The nanobody covered a largely hydrophobic surface of a DUF1292 domain-containing protein from Bacteroidia, made up of an exposed strand, a nearby helix and adjoining loops, including the C-terminal tail. Every structure and binding effect described here was computed, not measured.

Target: MEEHTDYKEFERPDGKMVRVVFELYRYEILFYYFEFKHDANSNWQSLSNKDDNGFFSYKVIDRHGNEKVESVLFPTNEELSEALEEINKRYNIISM

Starting nanobody: EVQLVESGGGLVQAGGSLRLSCVASGIDVSTATLAWYRQPPGNERDWVATIKGELIVEADSVKGRFTVSRDNAKNTLYLQMNSLEPEDTATYYCWDSKYQIWGQGTLVTVSS

This is the structural model for those sequences.
Amino acid sequence: MEEHTDYKEFERPDGKMVRVVFELYRYEILFYYFEFKHDANSNWQSLSNKDDNGFFSYKVIDRHGNEKVESVLFPTNEELSEALEEINKRYNIISM
Amino acid sequence: EVQLVESGGGLVQAGGSLRLSCVASGIDVSTATLAWYRQPPGNERDWVATIKGELIVEADSVKGRFTVSRDNAKNTLYLQMNSLEPEDTATYYCWDSKYQIWGQGTLVTVSS
């Protein structure tokens, strides 16, 4: 397989999801980035501006039409390390 | 030891140009998968561009303005940045895919 997208997901306690997305070419990571999902029925979206506490803030419209500000914690350094380790094993990538 | 060292950052006016360098040790730039990332102040690292052999892929935000290249004799990766905007202000890092290591970064400040 020439081009391939893979990922590792992490669930937040409130049901939000984050993931590390890996774009691979010939079993090597070309780059990675982060996405989040508001809930199970939402589409994945890019994570962008991170605040001092590691959160991304975004707006949602509730069922009454009111704007609400939500936040989600970016993948932590520990979660990124876990994701990289899993991808390295999956594609036999040697990091040393 | 495997090492990446960025340089070439500085203060530049909007519309200006800069070339960043990433000198590699223990990694052969001609065969490596190498990327540029940038970290705007108070933000997460954003992918800029990747080179692997003849393949070059770039983030949409920099297409047409930034060019990745390398000099195999100097074992150096370059990022040519043209038409710079204040939003390009960031610390720029090079990254190696195989060893998953980062350089120390070089600061680019684009003033209006």
């Amino acid at each position: 397989m020439e081009e391939h997208t893979d990922y590792k997901e992490f669930e937040r306690p409130d049901g939000k999801m984050v993931r590390v997305v890996f774009e691979l070419y010939r079993y090597e990571i070309l780059f990675y980035y982060f996405e989040f999902k508001h809930d199970a029925n939402s589409n994945w979206q890019s994570l962008s501006n991170k605040d001092d506490n590691g959160f991304f803030s975004y707006k949602v419209i509730d069922r009454h039409g009111n704007e609400k500000v939500e936040s989600v914690l970016f993948p932590t350094n520990e979660e990124l390390s876990e994701a990289l380790e899993e991808i390295n094993k999956r594609y036999n990538i040697i990091s040393m | 030891e495997v090492q990446l060292v960025e340089s070439g950052g500085g203060l530049v006016q909007a519309g200006g140009s800069l070339r960043l360098s990433c000198v590699a040790s223990g990694i052969d730039v001609s065969t490596a998968t190498l990327a540029w990332y940038r970290q705007p102040p108070g933000n997460e690292r954003d992918w800029v561009a990747t080179i692997k052999g003849e393949l070059i892929v770039e983030a949409d935000s920099v297409k047409g303005r930034f060019t990745v290249s390398r000099d195999n004799a100097k074992n150096t990766l370059y990022l040519q940045m043209n038409s710079l905007e204040p939003e390009d202000t960031a610390t720029y890092y090079c990254w190696d895919s195989k060893y998953q290591i980062w350089g120390q970064g070089t600061l680019v400040t684009v003033s209006s």

Numbering runs sequentially along each chain, not by an antibody scheme. In the starting model, binder Tyr37, Thr50 and Ser97 hydrogen-bonded to the target strand's backbone at Tyr32, Leu30 and Ile29, respectively. CDR2 covered target Tyr25 and Leu30, while CDR3 reached the helix and tail. Each mutant was compared with the parent, meaning the best design up to that point.

## Positions 99 and 100

Once tyrosine 99 to phenylalanine and glutamine 100 to glycine were introduced, the nanobody became a weaker binder in the prediction. Tyr99 had rested on target Met96, while Gln100 had touched target Leu84 and hydrogen-bonded to Asn88. Neither replacement kept a steady contact, so either could have contributed.

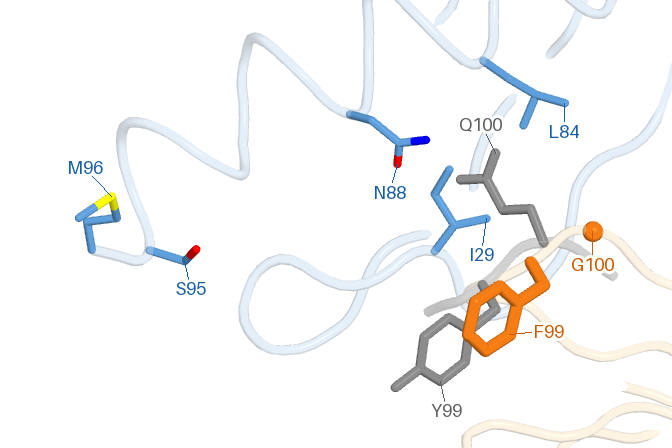
Tyrosine 99 to phenylalanine and glutamine 100 to glycine near target Leu84, Asn88 and Met96, with old side chains gray, new ones orange and target residues blue. These views use one predicted model apiece and draw its polar contacts as dashes; some don't hold up in repeat predictions, and the text doesn't count them.

## Positions 97 and 98

My read on serine 97 to asparagine with lysine 98 to arginine was a large predicted loss in affinity. Ser97 had bonded to the backbone of target Ile29, and Lys98 had grazed the tail. The mutant could not be placed reliably. Asparagine may have been too long for the spot serine filled.

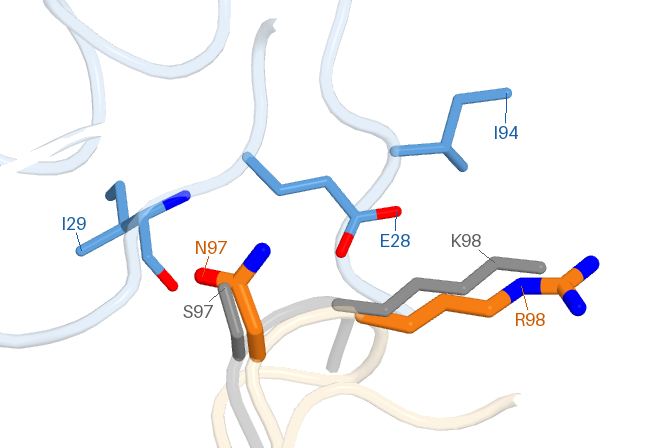
Serine 97 to asparagine and lysine 98 to arginine, overlaid on the parent's pose, near target Glu28, Ile29 and Ile94.

## Position 98

According to the prediction, lysine 98 to aspartate made the binder much worse at holding the target. No dependable complex emerged, although Lys98 had only brushed target Ile93, Ile94 and Ser95. A negative charge may suit this acidic target poorly, but those faint contacts did not explain the loss.

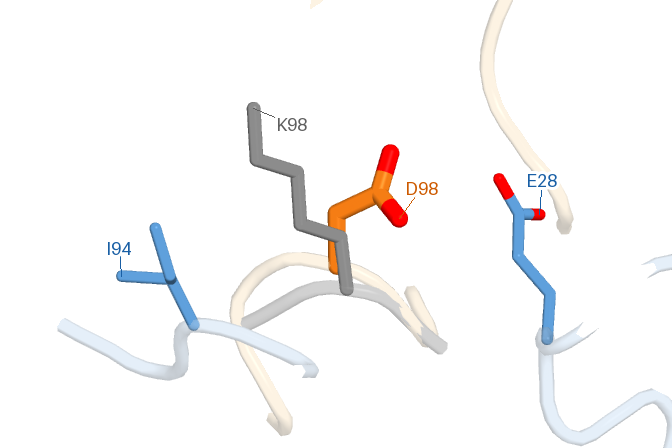
Lysine 98 to aspartate, overlaid on the parent's pose, near target Glu28 and Ile94.

## Positions 50 and 55

When the binder underwent threonine 50 to isoleucine and leucine 55 to phenylalanine, its complex was predicted to form far less readily. Thr50 had met both the side chain and backbone of target Leu30, and Leu55 had lain against target Tyr25 and Leu30. The mutant's placement was uncertain. Isoleucine lacks threonine's hydrogen-bonding hydroxyl, though the bulkier phenylalanine could also have mattered.

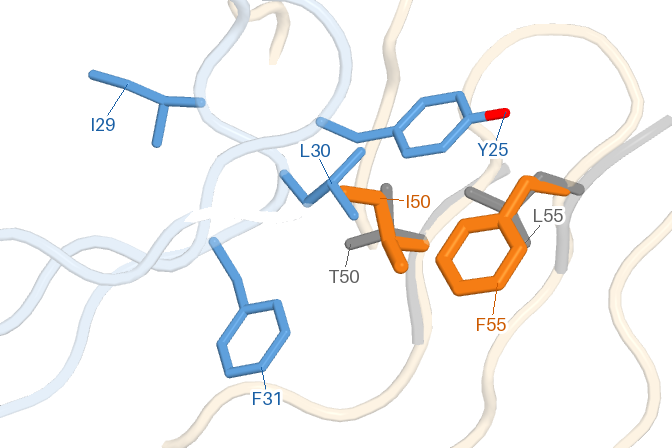
Threonine 50 to isoleucine and leucine 55 to phenylalanine, overlaid on the parent's pose, near target Tyr25 and Leu30.

## Positions 56 and 98

With isoleucine 56 to proline and lysine 98 to serine, the nanobody became a much weaker predicted binder. Ile56 had made no lasting target contact and Lys98 only glancing ones, yet the model found no convincing arrangement. Proline may have distorted the backbone next to binder Leu55, or the lysine may have been missed.

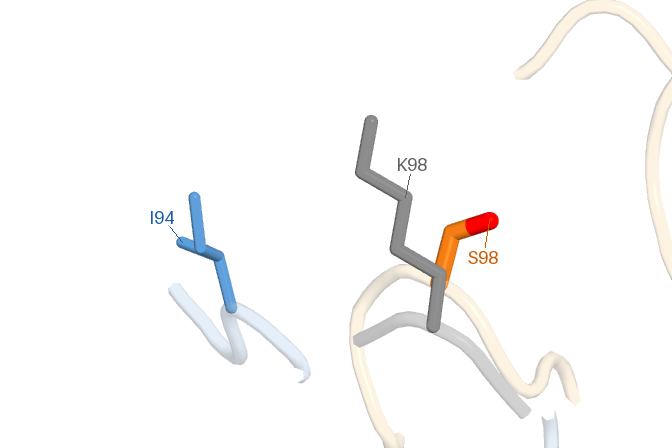
Lysine 98 to serine, overlaid on the parent's pose, near target Ile94.

## Positions 95 and 100

I read tryptophan 95 to arginine with glutamine 100 to serine as a steep drop in computed affinity. Trp95 had leaned on target Ile29 and Tyr32, and Gln100 on the helix. The mutant lacked a trustworthy pose, plausibly because arginine brought charge into a hydrophobic patch while serine shortened the reach to the helix.

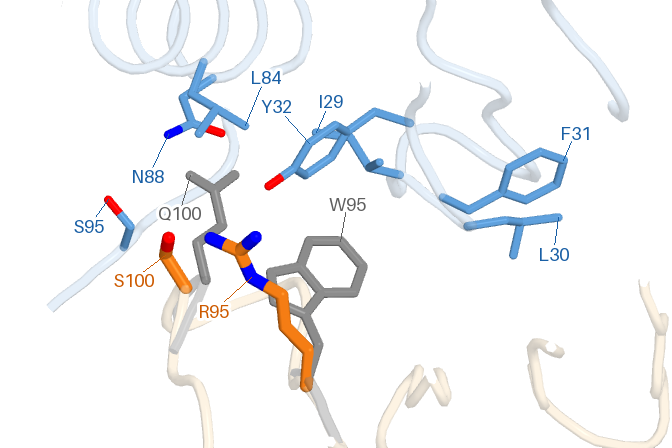
Tryptophan 95 to arginine and glutamine 100 to serine, overlaid on the parent's pose, near target Ile29, Tyr32, Leu84 and Asn88.

## Position 55

The prediction had leucine 55 to tryptophan leaving the binder far worse at holding the target. Leucine had fitted against target Tyr25 and Leu30, whereas the mutant had no reliable placement. Both side chains are hydrophobic, so shape was the likelier problem.

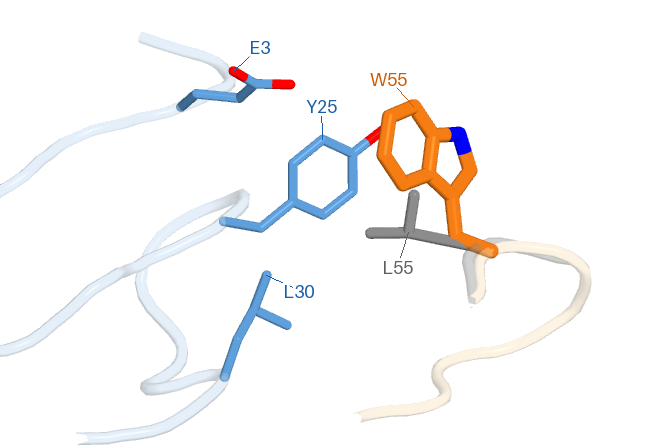
Leucine 55 to tryptophan, overlaid on the parent's pose, near target Tyr25 and Leu30.

## Position 52

After lysine 52 to tyrosine, the complex was expected to form much less readily. Lys52 had laid its hydrocarbon stem on target Tyr25 and Leu30 and formed a salt bridge with Glu28. Tyrosine offers a hydrophobic surface but no positive charge, which may be why no credible complex appeared.

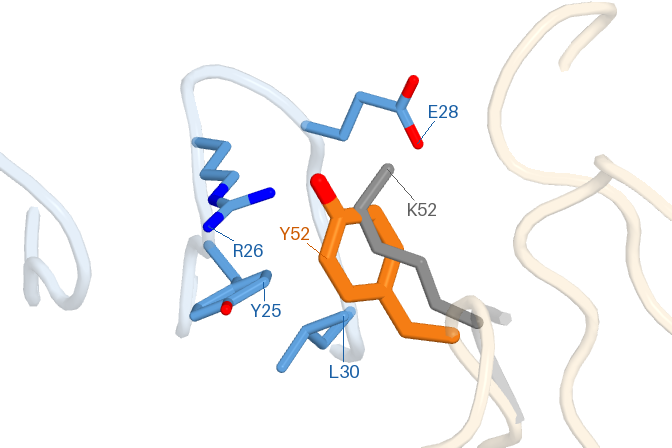
Lysine 52 to tyrosine, overlaid on the parent's pose, near target Tyr25, Glu28 and Leu30.

## Positions 97 and 98

Once serine 97 to tyrosine and lysine 98 to arginine were in place, the modelled binder became far weaker. Its position on the target was unresolved. A ring probably could not fit where serine had met the backbone of target Ile29, although the arginine's effect beside the tail was never tested alone.

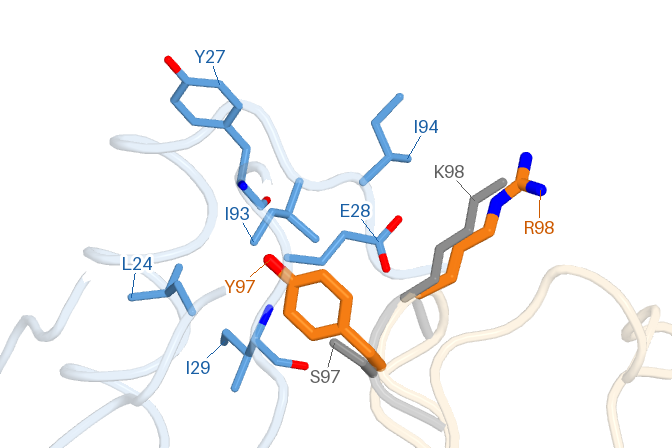
Serine 97 to tyrosine and lysine 98 to arginine, overlaid on the parent's pose, near target Glu28, Ile29 and Ile94.

## Position 100

My read on glutamine 100 to tryptophan was a predicted gain in affinity. Trp100 gave up the hydrogen bond to target Asn88, kept Leu84 and reached Tyr32. Binder Tyr37 also settled against target Tyr32, and binder Trp95 traded target Ile29 for Phe31. Burying more hydrophobic surface apparently outweighed the lost bond. This mutant became the parent.

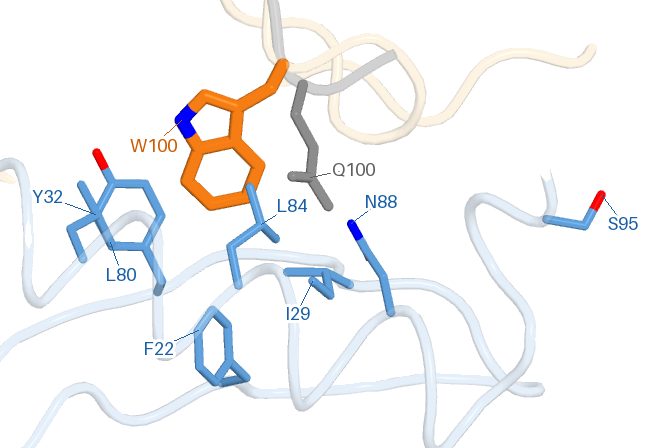
Glutamine 100 to tryptophan near target Tyr32, Leu84 and Asn88.

## Position 97

According to the model, serine 97 to lysine made the binder much worse at holding the target. No secure pose remained. With only this residue changed, the result suggested that a long, charged side chain could not replace serine against the backbone of target Ile29.

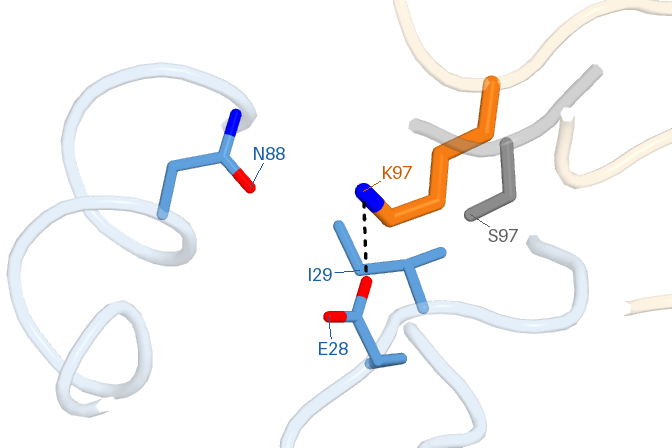
Serine 97 to lysine near target Glu28, Ile29 and Asn88.

## Position 35

When the binder underwent alanine 35 to serine, its complex was predicted to form far less readily. Alanine had only skimmed target Leu30, and serine hydrogen-bonded to that residue's backbone. Binder Ser97 gained packing on target Ile29, but binder Thr50 lost its own bond to Leu30, and Trp95 left target Phe31. The new hydrogen bond seemed to displace an existing one, a reason always to check the neighbors.

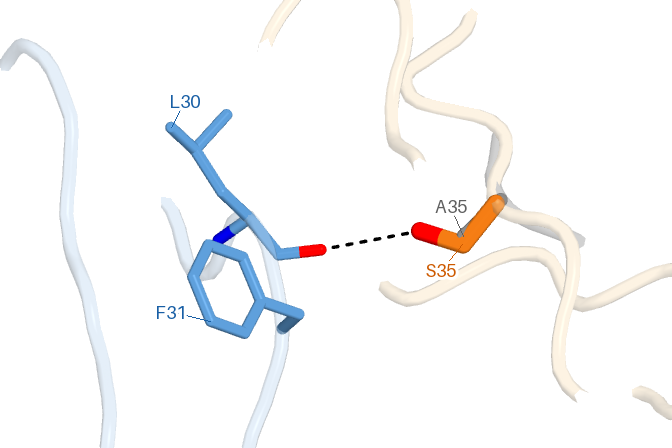
Alanine 35 to serine near target Leu30 and Phe31.

## Positions 55 and 100

With leucine 55 to valine and tryptophan 100 to tyrosine, the nanobody became a much weaker predicted binder. It could not be positioned with confidence. Both replacements were smaller, so packing may have loosened at target Tyr25 and Leu30, at Tyr32 and Leu84, or in both places.

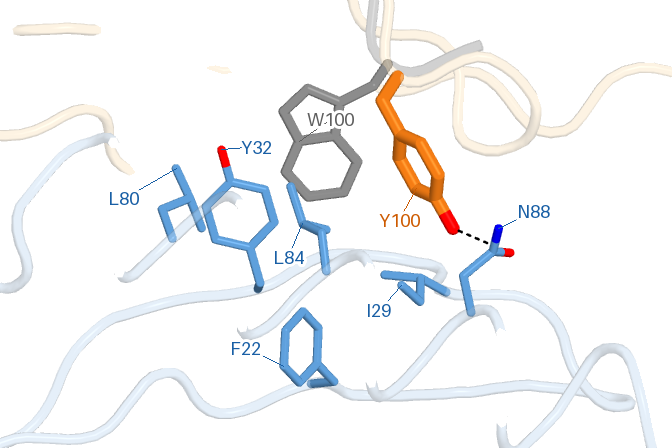
Tryptophan 100 to tyrosine near target Tyr32 and Leu84.

## Positions 97 and 98

I read serine 97 to phenylalanine with lysine 98 to tyrosine as a large loss in computed affinity. The binding arrangement was again doubtful. Phenylalanine has no hydroxyl to offer the backbone of target Ile29 and probably crowded it, while tyrosine removed the charge of a lysine that had grazed target Ile94.

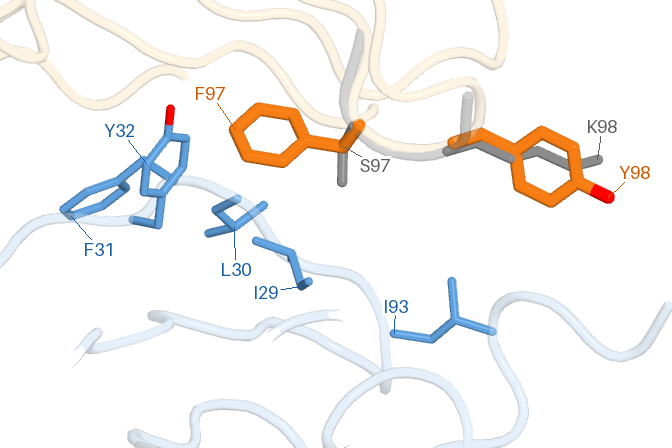
Serine 97 to phenylalanine and lysine 98 to tyrosine, overlaid on the parent's pose, near target Ile29 and Ile93.

## Positions 95 and 100

According to the prediction, tryptophan 95 to phenylalanine with tryptophan 100 to isoleucine made the binder better at holding the target. Position 95 moved from target Phe31 and Tyr32 to Leu84, while position 100 left Tyr32 and lay on Leu84 and Glu85. Binder Ser97 added packing on target Ile29 and a bond from its backbone to Asn88. Binder Asn43 bonded to the backbone of target Lys50, though binder Thr33 slipped off Leu30. The smaller hydrophobic pair may have let CDR3 sit closer to the helix. Neither mutation could be credited alone, and both passed into the new parent.

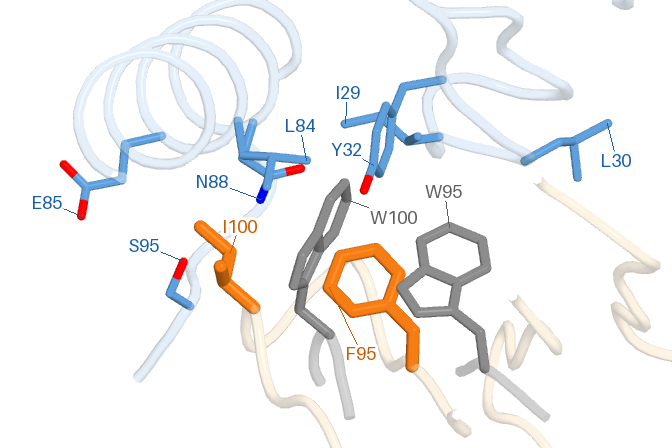
Tryptophan 95 to phenylalanine and tryptophan 100 to isoleucine near target Tyr32, Leu84, Glu85 and Asn88.

## Positions 55 and 100

After leucine 55 to phenylalanine and isoleucine 100 to methionine, the complex was expected to form much less readily. Phe55 still touched target Tyr25 and Leu30, and Met100 still touched Leu84 and Glu85. These unchanged partners left the loss unexplained.

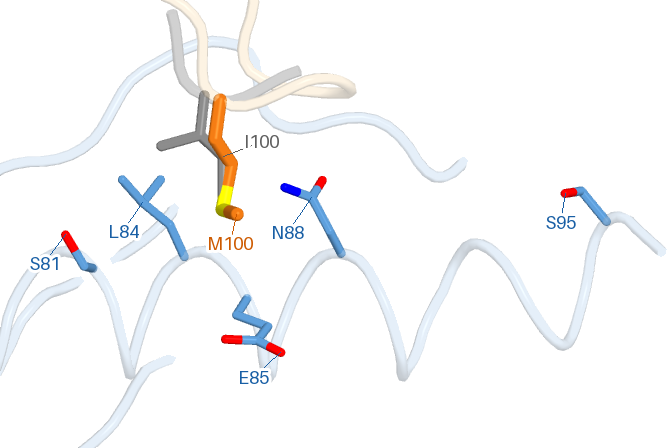
Isoleucine 100 to methionine near target Leu84 and Glu85.

## Position 50

Once threonine 50 to arginine was introduced, the modelled binder became far weaker. It had no dependable pose. A long, charged side chain probably could not reproduce threonine's compact pairing of packing and hydrogen bonding at target Leu30.

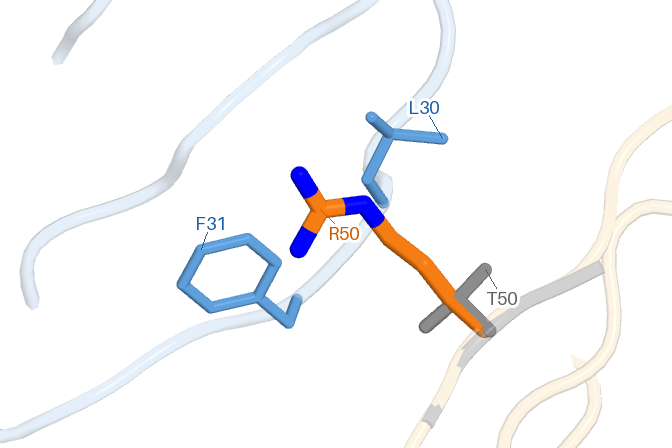
Threonine 50 to arginine, overlaid on the parent's pose, near target Leu30 and Phe31.

## Positions 35 and 55

My read on alanine 35 to proline with leucine 55 to methionine was a sharp fall in predicted affinity. Pro35 still skimmed target Leu30, and Met55 kept Tyr25 and Leu30. Binder Phe95 gained target Tyr32, but binder Ser97 lost its bond to the Ile29 backbone. Proline may have disturbed the nanobody strand beside CDR3, though methionine could have shared the blame.

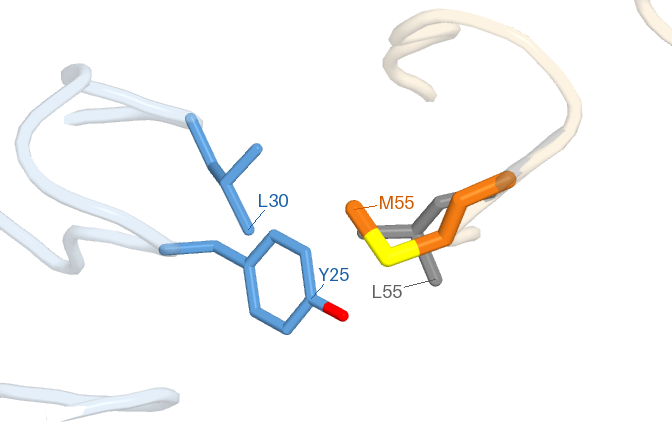
Leucine 55 to methionine near target Tyr25 and Leu30.

## Positions 52 and 100

The prediction had lysine 52 to threonine with isoleucine 100 to proline leaving the binder much worse at holding the target. Thr52 lost the salt bridge to target Glu28 and scarcely reached Tyr25 and Leu30, while Pro100 let go of the helix. The nanobody shifted, and binder Leu55 came off target Leu30, suggesting that both ends of the grip had loosened.

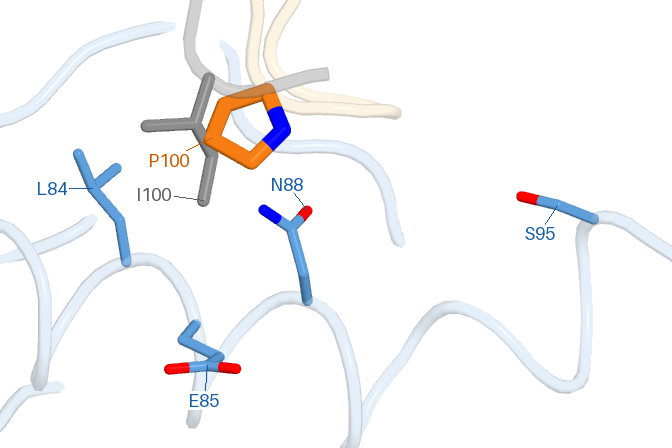
Isoleucine 100 to proline near target Leu84 and Glu85.

## What the target wanted

The best design carried tryptophan 95 to phenylalanine and glutamine 100 to isoleucine, the latter by way of tryptophan. It had a confidently modelled interface and was predicted to bind better than the start.

Final nanobody: EVQLVESGGGLVQAGGSLRLSCVASGIDVSTATLAWYRQPPGNERDWVATIKGELIVEADSVKGRFTVSRDNAKNTLYLQMNSLEPEDTATYYCFDSKYIIWGQGTLVTVSS

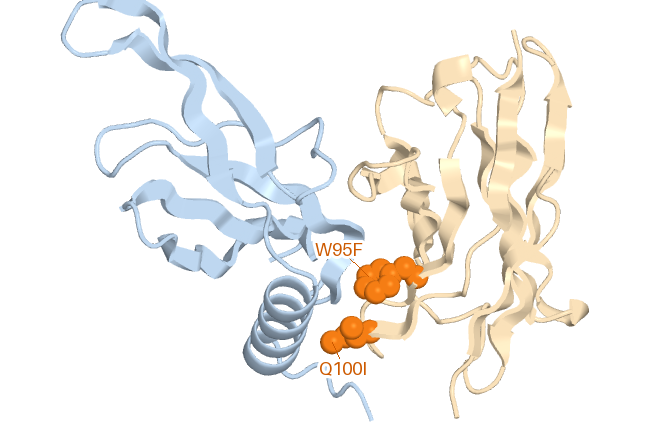
The final complex, with the target pale blue, the binder pale orange and side chains that differ from the start as orange spheres.

The predictions favored small hydroxyl-bearing residues at binder positions 50 and 97, bonding to the target backbone at Leu30 and Ile29. They favored lysine at 52 for target Glu28, leucine at 55 for Tyr25 and Leu30, and retaining Ala35 and Lys98, which finally rested on target Ile93. The room for improvement lay toward target Leu84, where hydrophobic side chains at 95 and 100 did best as phenylalanine and isoleucine together.

Binder Thr33, Tyr37, Asn43, Glu44, Trp47 and Trp102 also supported the final interface, including a salt bridge from Glu44 to target Lys50, but were never varied.

The predictions argued against bulk at 50 and 97, a tryptophan at 55, an acid at 98 and a competing hydroxyl at 35. Prolines and the charge at 95 also accompanied large predicted losses, although always alongside another mutation.